# Side-chain replacements in a minibinder against a beta-ketoacyl synthase-like protein

The target is Beta-ketoacyl synthase-like N-terminal domain-containing protein.

Target sequence: MSAASGPRVLAEARWPEPGDGAPPPVPGFVHSAFPPLVAAVADRCLTRRHGARPVPAGTRTAVVLVSASGDRASAEHVRATVAAGGRIGPLFFFQSVPNSVAGHIAARWGLDGPVVCLSPTGEPRADGTAEAELLLYDGDADEALLILIEQAPDGTPGEATAVLLGEGTP

Starting binder sequence: GLEDVKNAKLDQLLRFGDLRVRVRIEPDNEKKTVTLTITYIDLGATFTYEYTEKEFRKLRPYMPGFNLQ

Co-folded model of the target and the binder:
């Protein structure tokens, strides 16, 4: 019934925006362009909302990371390494999964809510928004940072959008 | 300390790209070690690593997105 039943958009950012180059490197995330892109768009969005890190004390912020492609470059590396009879060590492993860059962002900004990484079954923004709505409605977070990211087939950084969501006004 | 090893437990199914990976972290408090098991389900490949308490502490900074028990 209410036109405002969906979550409220508190801030939004993209990478790239006009004038952007490649995302800044992130220490410990050196095998793929996917994690630096996540970090760059997250930093931009959170800066637009909160100015400086960390987020205000007492604000619980979730991270919801949504990608249909996932980190193609890391997956290709794993396939090639396994096919060659090689080993996947812990330092590559941890940086290759989206939980780790999401956790980096959470540590950097003091985000105390849940971290959720998902593959969409439908429209990525709609799926991510639905997950964020549940987290906000269930009281698991006060804000939700929704990150939508795709990596190009050729391994170039691709595009990302970050949307910081709050509970809707009735 | 010893408490860090006792509480470092994880068993989680993750996705990245088009691959599924299961990660397990299992402490052995008698040996004071932690076993990390990485299984790429779609590739049928498993990698197992055993760490002392000191070595595992060096890995903890790379795990902030994981809910260790």
């Amino acid at each position: 019934m209410s036109a405002a039943s969906g979550p409220r958009v508190l801030a939004e950012a993209r990478w790239p925006e006009p004038g952007d180059g490649a995302p800044p490197p992130v220490p410990g995330f050196v095998h793929s362009a996917f994690p630096p892109l996540v970090a760059a768009v997250a930093d931009r969005c959170l800066t637009r909302r909160h100015g400086a890190r960390p987020v205000p004390a007492g604000t619980r912020t979730a991270v919801v990371l949504v990608s249909a492609s996932g980190d193609r470059a890391s997956a290709e590396h794993v396939r090639a390494t396994v096919a060659a009879g090689g080993r996947i060590g812990p330092l590559f492993f941890f940086q290759s999964v989206p939980n780790s860059v999401a956790g980096h962002i959470a540590a950097r900004w003091g985000l105390d809510g849940p971290v959720v990484c998902l593959s969409p079954t439908g429209e990525p923004r709609a799926d991510g928004t639905a997950e964020a709505e549940l987290l906000l409605y269930d009281g698991d977070a006060d804000e939700a940072l929704l990150i939508l990211i795709e990596q190009a087939p050729d391994g170039t950084p691709g595009e990302a959008t970050a949307v910081l969501l709050g509970e809707g006004t009735p | 300390g010893l408490e860090d090893v006792k509480n470092a437990k994880l068993d989680q199914l993750l996705r990245f790209g088009d691959l599924r990976v299961r990660v397990r972290i299992e402490p052995d408090n008698e040996k004071k070690t932690v076993t990390l098991t990485i299984t790429y389900i779609d590739l049928g490949a498993t990698f197992t690593y055993e760490y002392t308490e000191k070595e595992f502490r060096k890995l903890r900074p790379y795990m902030p997105g994981f809910n260790l028990q």

All structures and binding effects described here are predicted by computation, and none has been measured.

## The binder's first turn, fourth strand and tail

Do binder replacements Gly17 to Arg and Tyr49 to Gln disrupt association with the target? Gly17 grazes the target's Ser69 loop, while Tyr49 hydrogen-bonds to target Arg87 and the Ile88 backbone.

Prediction: No, association is essentially unaffected, so the starting sequence remains the working design. Arg17 sits near the like charge of target Arg72, and Gln49 loses both bonds. New contacts elsewhere, including binder Tyr51 on target Pro90, may compensate.

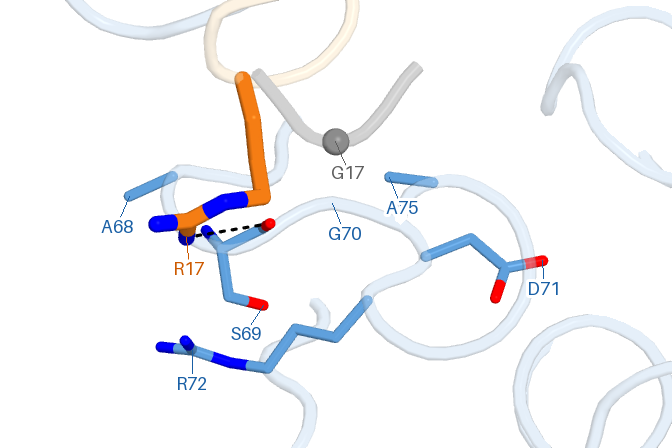
Binder Gly17 to Arg is shown near target Ser69 and Arg72, with the old residue gray, the new one orange and the target blue. Each close-up shows one of several predicted models, with close polar atoms joined by dashes; the text goes by what most predictions agree on, which may be fewer bonds.

Should I expect Gly17 to Glu with Leu59 to Glu to boost binding? Gly17 has only glancing contacts, and Leu59, in the binder's helix, rests on target Pro90.

Prediction: No, expect a steep decline. Glu17 forms a salt bridge with target Arg72, but Glu59 leaves the proline. A charge beside that nonpolar surface may be costly, though neither replacement is tested alone.

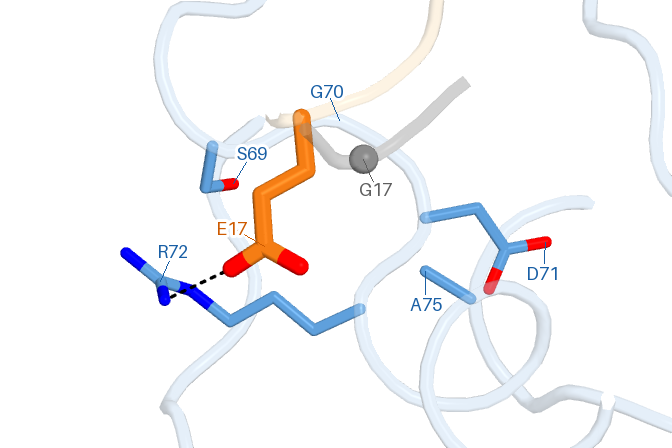
Binder Gly17 to Glu appears beside target Asp71 and Arg72.

With Tyr49 to His and Phe66 to Ala, does the binder hold on as well as before? Tyr49 lies along target Arg87 to Pro90, and Phe66, in the binder's tail, covers target Phe94, Val97 and Asn99.

Prediction: No, it holds on far less well. His49 keeps only target Pro90, Ala66 has no lasting contact, and the binder shifts. Losing two large rings probably leaves too little packing.

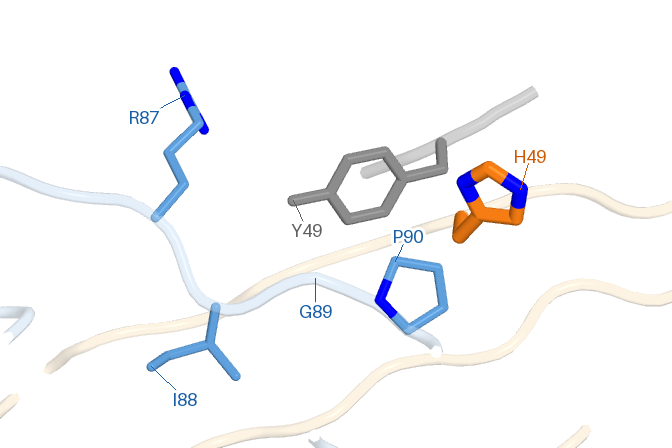
Binder Tyr49 to His is drawn with target Arg87 through Pro90.

Could you please tell me whether Phe66 to Leu alone loses or gains affinity? It replaces the binder's ring on target Phe94, Val97 and Asn99.

Prediction: It loses affinity. Leu66 still meets target Phe94 and Asn99 but misses Val97, suggesting that this site needs reach as well as nonpolar character.

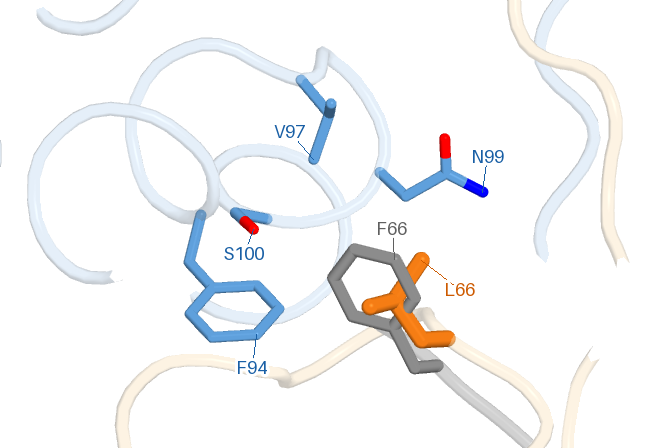
Binder Phe66 to Leu is shown with target Phe94, Val97 and Asn99.

Does Asp18 to Gly disrupt association? Asp18, in the turn between the binder's first two strands, forms a salt bridge with target Arg79.

Prediction: No, association is promoted, and this variant becomes the working design. The salt bridge goes, but the backbone of binder Gly17 now hydrogen-bonds to target Arg79. Glycine's flexibility may let the turn settle more favorably.

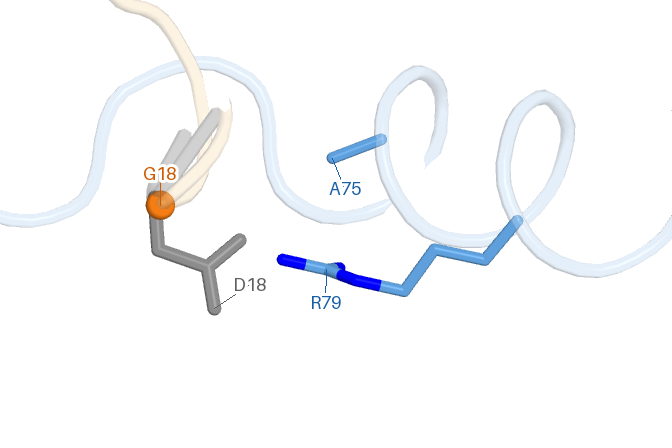
Binder Asp18 to Gly appears beside target Ala75 and Arg79.

Should I expect Phe47 to Val to boost binding? Phe47, on the binder's fourth strand, lies against target Val82, Arg87 and Ile88.

Prediction: No, expect a decline. Val47 only brushes target Arg87, and binder Tyr49 loses its hydrogen bond to that residue. Valine suits a strand but is probably too short here.

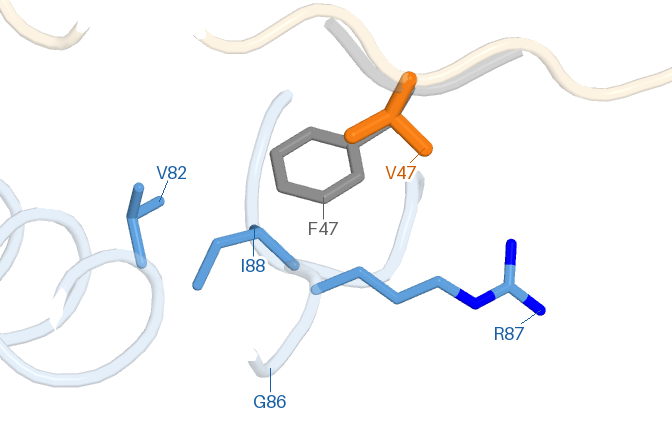
Binder Phe47 to Val is drawn with target Val82, Arg87 and Ile88.

With Tyr49 to Glu and Phe66 to His, does the binder keep its hold? Tyr49 bonds to target Arg87 and Ile88, while Phe66 now touches target Phe94, Val97, Asn99 and Ser100.

Prediction: No, its hold is much weaker. Glu49 makes a salt bridge with target Arg87 and touches Pro90, but His66 finds no stable partner. The charge pair apparently cannot offset the lost packing.

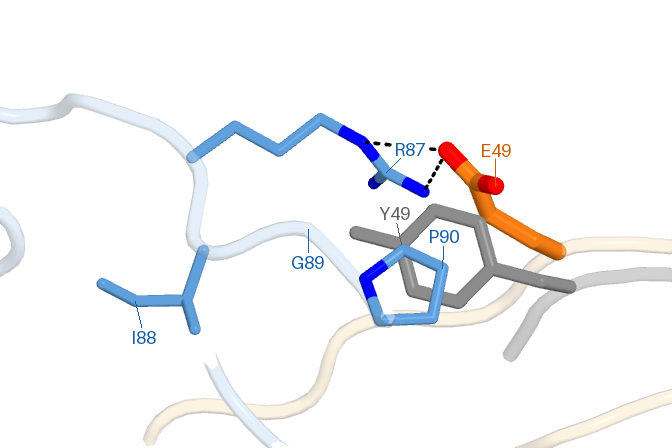
Binder Tyr49 to Glu is shown with target Arg87 through Pro90.

Would you tell me whether Gly17 to Ile loses or gains affinity? In the working design, the Gly17 backbone hydrogen-bonds to target Ser69 and Arg79.

Prediction: It loses affinity. Ile17 rests against target Ser69 but makes neither bond. Arginine was tolerated here in an earlier pair, so the trouble may be isoleucine's branched shape, or a turn that depends more on Gly17 once Gly18 is present.

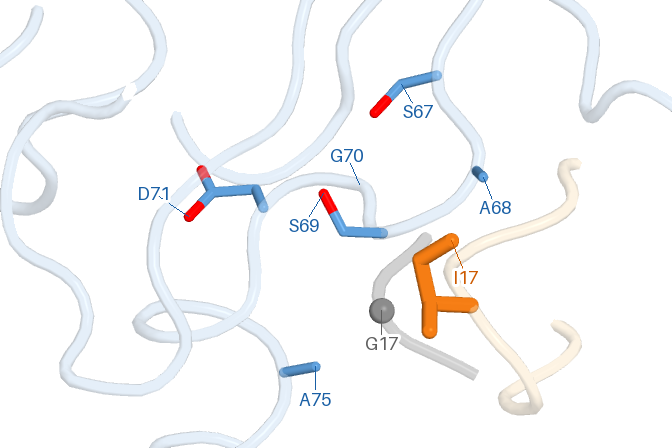
Binder Gly17 to Ile appears beside target Ser69, Gly70 and Asp71.

Does Phe66 to His by itself disrupt association? The binder's phenylalanine sits among target Phe94, Val97, Asn99 and Ser100.

Prediction: Yes, association is severely disrupted. His66 again makes no persistent contact, so this replacement could account for the decline seen when it accompanied Glu49. Although aromatic, histidine is probably too small and polar for the site.

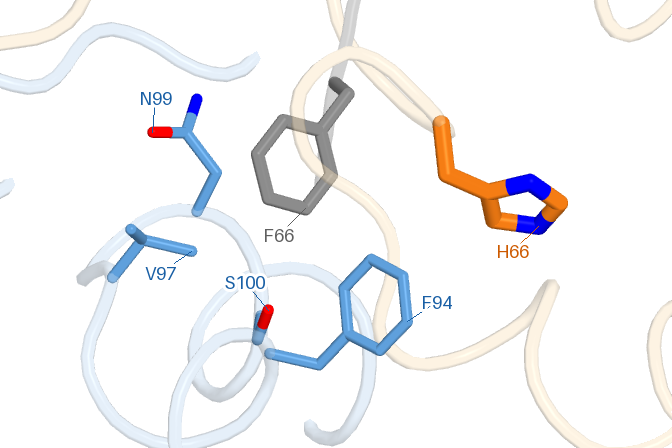
Binder Phe66 to His is drawn with target Phe94, Val97, Asn99 and Ser100.

## The binder's sheet face and helix

Should I expect Ile38 to Phe with Pro64 to His to boost binding? Ile38, on the binder's third strand, touches target Phe93, and Pro64, just past the binder's helix, touches target Gly103.

Prediction: Yes, a boost is likely, and both replacements enter the working design. Each keeps its old contact, while Phe38 adds target Pro90 and His64 adds target Ala107. Broader coverage may explain the gain, but the credit cannot be divided.

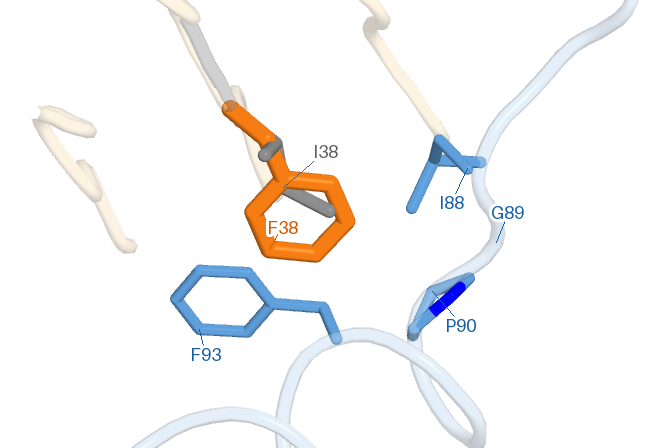
Binder Ile38 to Phe is shown with target Pro90 and Phe93.

With Phe16 to Val and Gly18 to Asp, does the binder hold on as well as before? Phe16, on its first strand, contacts target Ser74, Ala75, Val78, Ser96 and Val97, while Gly18 skims target Ser69 and Arg79.

Prediction: Yes, about as well, and the working design is unchanged. Val16 gives up target Val78 and Val97, and binder Gly17 loses its backbone bonds. The restored salt bridge from Asp18 to target Arg79 may balance these losses.

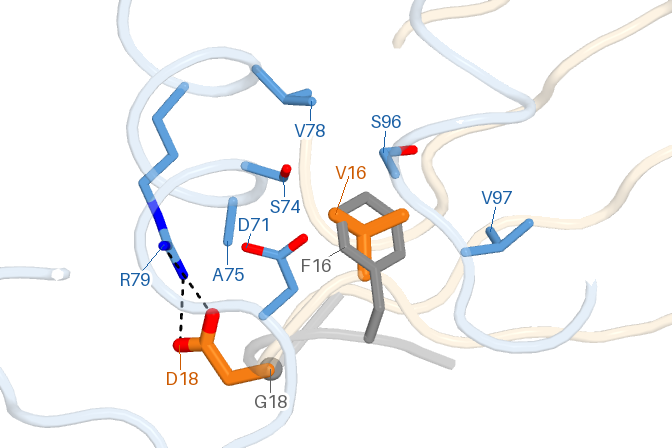
Binder Phe16 to Val and Gly18 to Asp appear with target Ala75, Arg79 and Ser96.

Could you say whether Leu14 to Arg with Tyr62 to Leu loses or gains affinity? Binder Leu14 touches target Val97. Tyr62, in the binder's helix, bonds to the target's Gly28 backbone and nestles among its Phe29, Leu91, Phe94, Gln95 and Ser100.

Prediction: It loses a great deal of affinity. Arg14 moves to target Asn99, and Leu62 retains only target Phe94. Both the emptied tyrosine site and the new charge near a nonpolar patch could contribute.

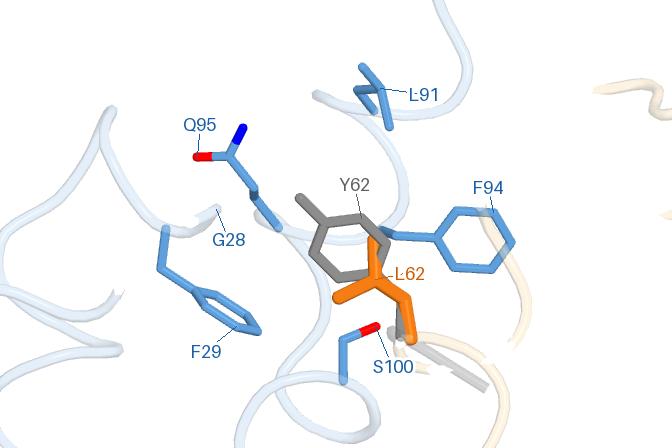
Binder Tyr62 to Leu is drawn with target Gly28, Phe29 and Phe94.

Do Leu19 to Ile and Tyr62 to Arg disrupt association? Leu19, on the binder's second strand, meets target Ala75, Val78 and Arg79, while Tyr62 fills the site around target Phe29 and Phe94.

Prediction: Yes, association is disrupted. Ile19 keeps only target Ala75. Arg62 hydrogen-bonds with target Gly28 and Ser100 but packs against Phe94 alone, suggesting that polar bonds do not make up for a looser fit at these two sites.

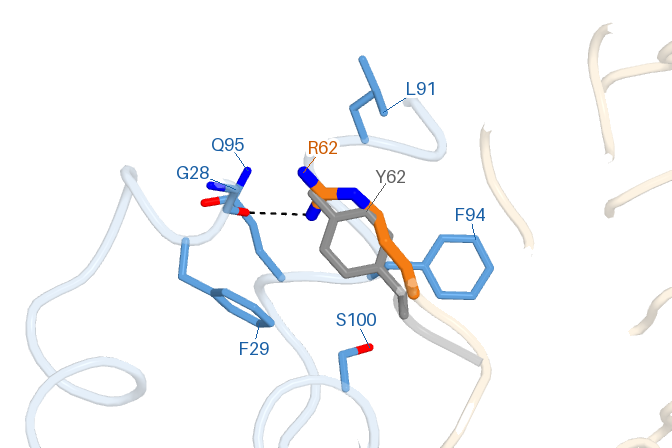
Binder Tyr62 to Arg is shown with target Gly28, Phe94 and Ser100.

Should I expect a boost from Gln12 to His, Leu19 to Val, Ala45 to Trp and Phe66 to Tyr? Binder Gln12 grazes target Asn99, Leu19 and Ala45 line the target helix from Ala75 to Val82, and Phe66 covers target Phe94, Val97 and Asn99.

Prediction: No, expect a large decline. His12 stays peripheral and Tyr66 bonds to target Ser100, but Val19 loses contact as Trp45 spreads along the helix and the binder shifts. Redistributing bulk there may unseat it, though no single cause is isolated.

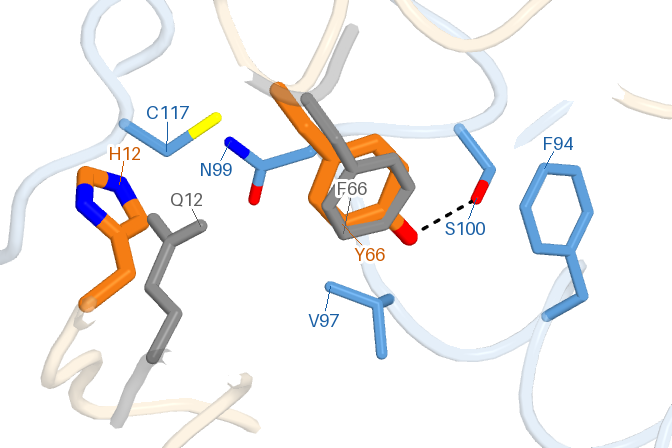
Binder Phe66 to Tyr and Gln12 to His appear with target Phe94, Asn99 and Ser100.

With Leu2 to Trp, Phe16 to Val, Gly18 to Asp and Tyr51 to Leu, does the binder hold on as well? Leu2 has no regular target contact, Phe16 spans target Ala75 and Val97, Gly18 skims target Arg79, and Tyr51 touches target Pro90.

Prediction: Yes, and even better, so all four join the working design. Val16 covers less surface, and Asp18 regains its salt bridge to target Arg79. That pair was neutral alone, which points to Trp2, Leu51 or both. Neither steadily touches the target, so the contacts do not explain the gain.

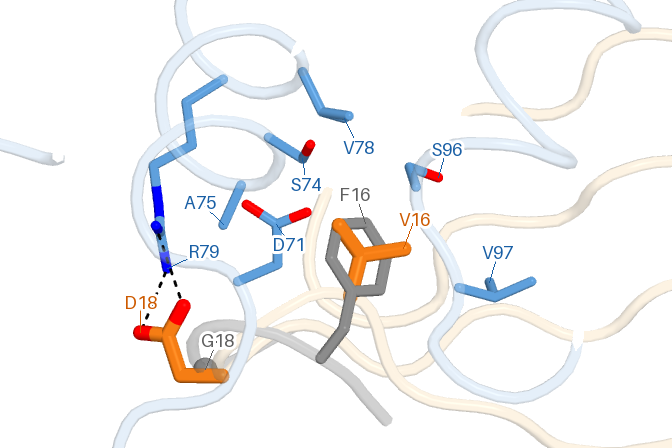
Binder Phe16 to Val and Gly18 to Asp are drawn with target Ser74, Ala75 and Arg79.

## Contacts along the target's helices

Could you tell me whether affinity falls or rises with Asp18 to His, Phe38 to Gln, Tyr40 to Leu and Phe66 to Tyr? Binder Asp18 pairs with target Arg79, Phe38 meets target Pro90 and Phe93, Tyr40 meets target Val78 and Ile88, and Phe66 occupies the site by target Val97.

Prediction: There is neither gain nor loss, and the working design stays. The salt bridge disappears and Leu40 keeps only target Val78. New hydrogen bonds, from Gln38 to the target's Ile88 backbone and from Tyr66 to target Ser100, may compensate.

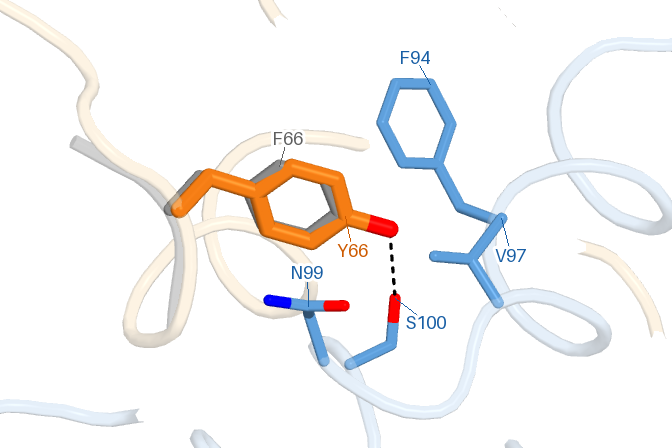
Binder Phe66 to Tyr is shown with target Phe94, Val97 and Ser100.

Do Leu19 to Tyr, Tyr40 to Leu, Phe47 to Ile and Met63 to Asp disrupt association? The first three binder residues together cover target Ala75, Val78, Arg79, Val82, Arg87 and Ile88, and Met63 rests on target Phe94.

Prediction: Yes, association is heavily disrupted. Tyr19 reaches toward target Ser96, Leu40 and Ile47 meet target Phe93, and Asp63 loses contact. Rearranged sheet packing and a charge near target Phe94 are both plausible causes.

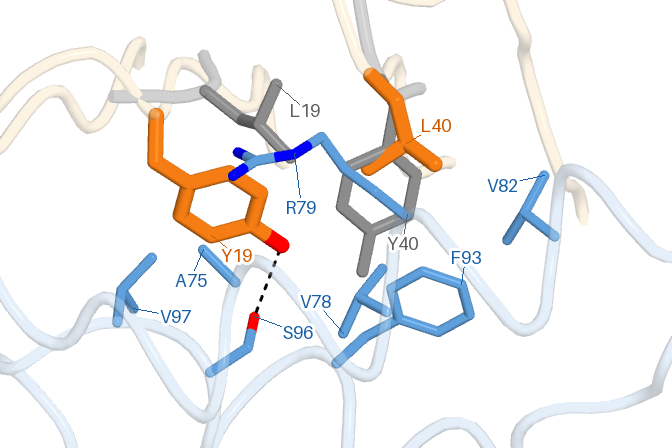
Binder Leu19 to Tyr and Tyr40 to Leu appear with target Val78, Phe93 and Ser96.

Should I expect His64 to Lys to boost binding? Binder His64 lies against target Gly103 and Ala107.

Prediction: No, expect no change, and the working design keeps His64. Lys64 preserves both contacts and adds target Ala106. This probably exposed position seems to accept either side chain lying along the helix.

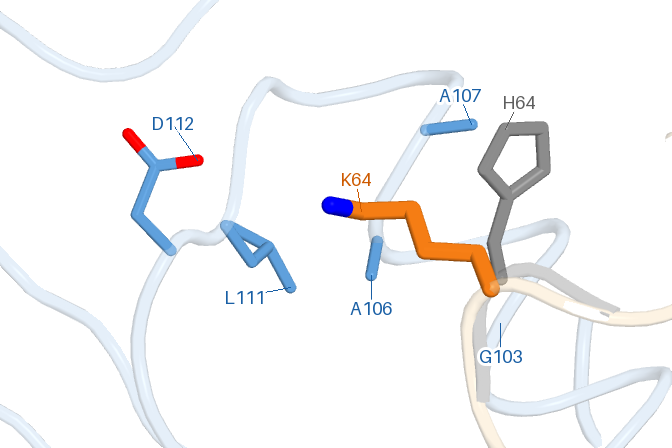
Binder His64 to Lys is drawn with target Gly103, Ala106 and Ala107.

With Leu36 to Ile, Leu43 to Lys, Ala45 to Thr and Tyr62 to Gln, does the binder keep its hold? Leu36 touches target Pro90, Leu43 and Ala45 share target Val82, and Tyr62 fills the site around target Phe29 and Phe94.

Prediction: No, it holds on far less well. Ile36 adds target Phe94 and Gln62 keeps most of tyrosine's contacts, but Lys43 and Thr45 largely abandon target Val82, and binder Asp18 loses its salt bridge. Polar groups may suit that patch poorly, though the four effects cannot be separated.

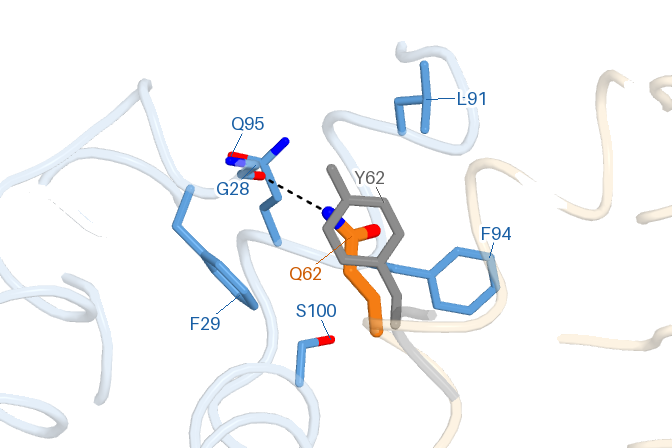
Binder Tyr62 to Gln is shown with target Gly28, Phe29 and Gln95.

## The whole interface

The best design overall differs from the start by Leu2 to Trp, Phe16 to Val, Ile38 to Phe, Tyr51 to Leu and Pro64 to His, with position 18 back at Asp. Its predicted binding is far better than the start's, and its interface is modelled with confidence.

Final binder sequence: GWEDVKNAKLDQLLRVGDLRVRVRIEPDNEKKTVTLTFTYIDLGATFTYELTEKEFRKLRPYMHGFNLQ

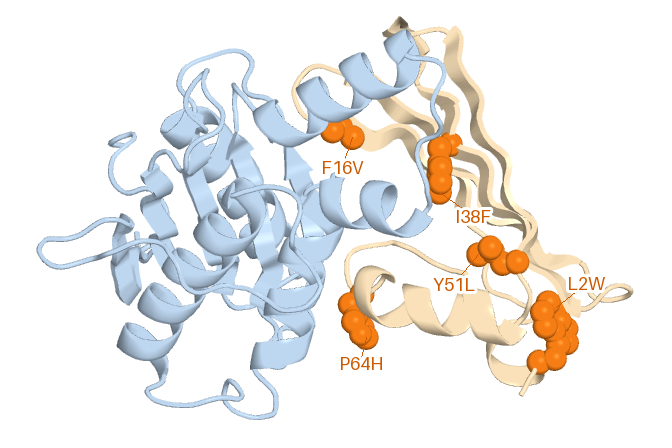
The final complex shows the target in pale blue and the binder in pale orange, with side chains that differ from the start as orange spheres.

The predictions favor a broad, mostly nonpolar binder face. Binder Leu19, Tyr40, Leu43, Ala45 and Phe47 cover the target helix around Val78 and Val82, while binder Val21, Val23, Leu36 and Phe38 cover target Pro90 and Phe93. Binder Leu59 and Met63 meet target Phe94, and binder Leu14 meets target Val97.

The clearest preferences are for large rings at binder positions 47 and 66: phenylalanine at both, with tyrosine tolerated at 66 in one combination. Binder Tyr62, which combines packing with hydrogen bonding, also appears favored, although it was only replaced alongside other residues. There is more latitude at binder position 64, which takes His or Lys, and at 16, 18, 38 and 49, where some combinations are neutral.

The predictions argue against Leu or His at binder position 66, Val at 47 and Ile at 17. With less certainty, they also disfavor reshaping Leu19 or placing charges at 14, 43, 59 and 63. An added salt bridge or hydrogen bond is no dependable substitute for close packing on this target.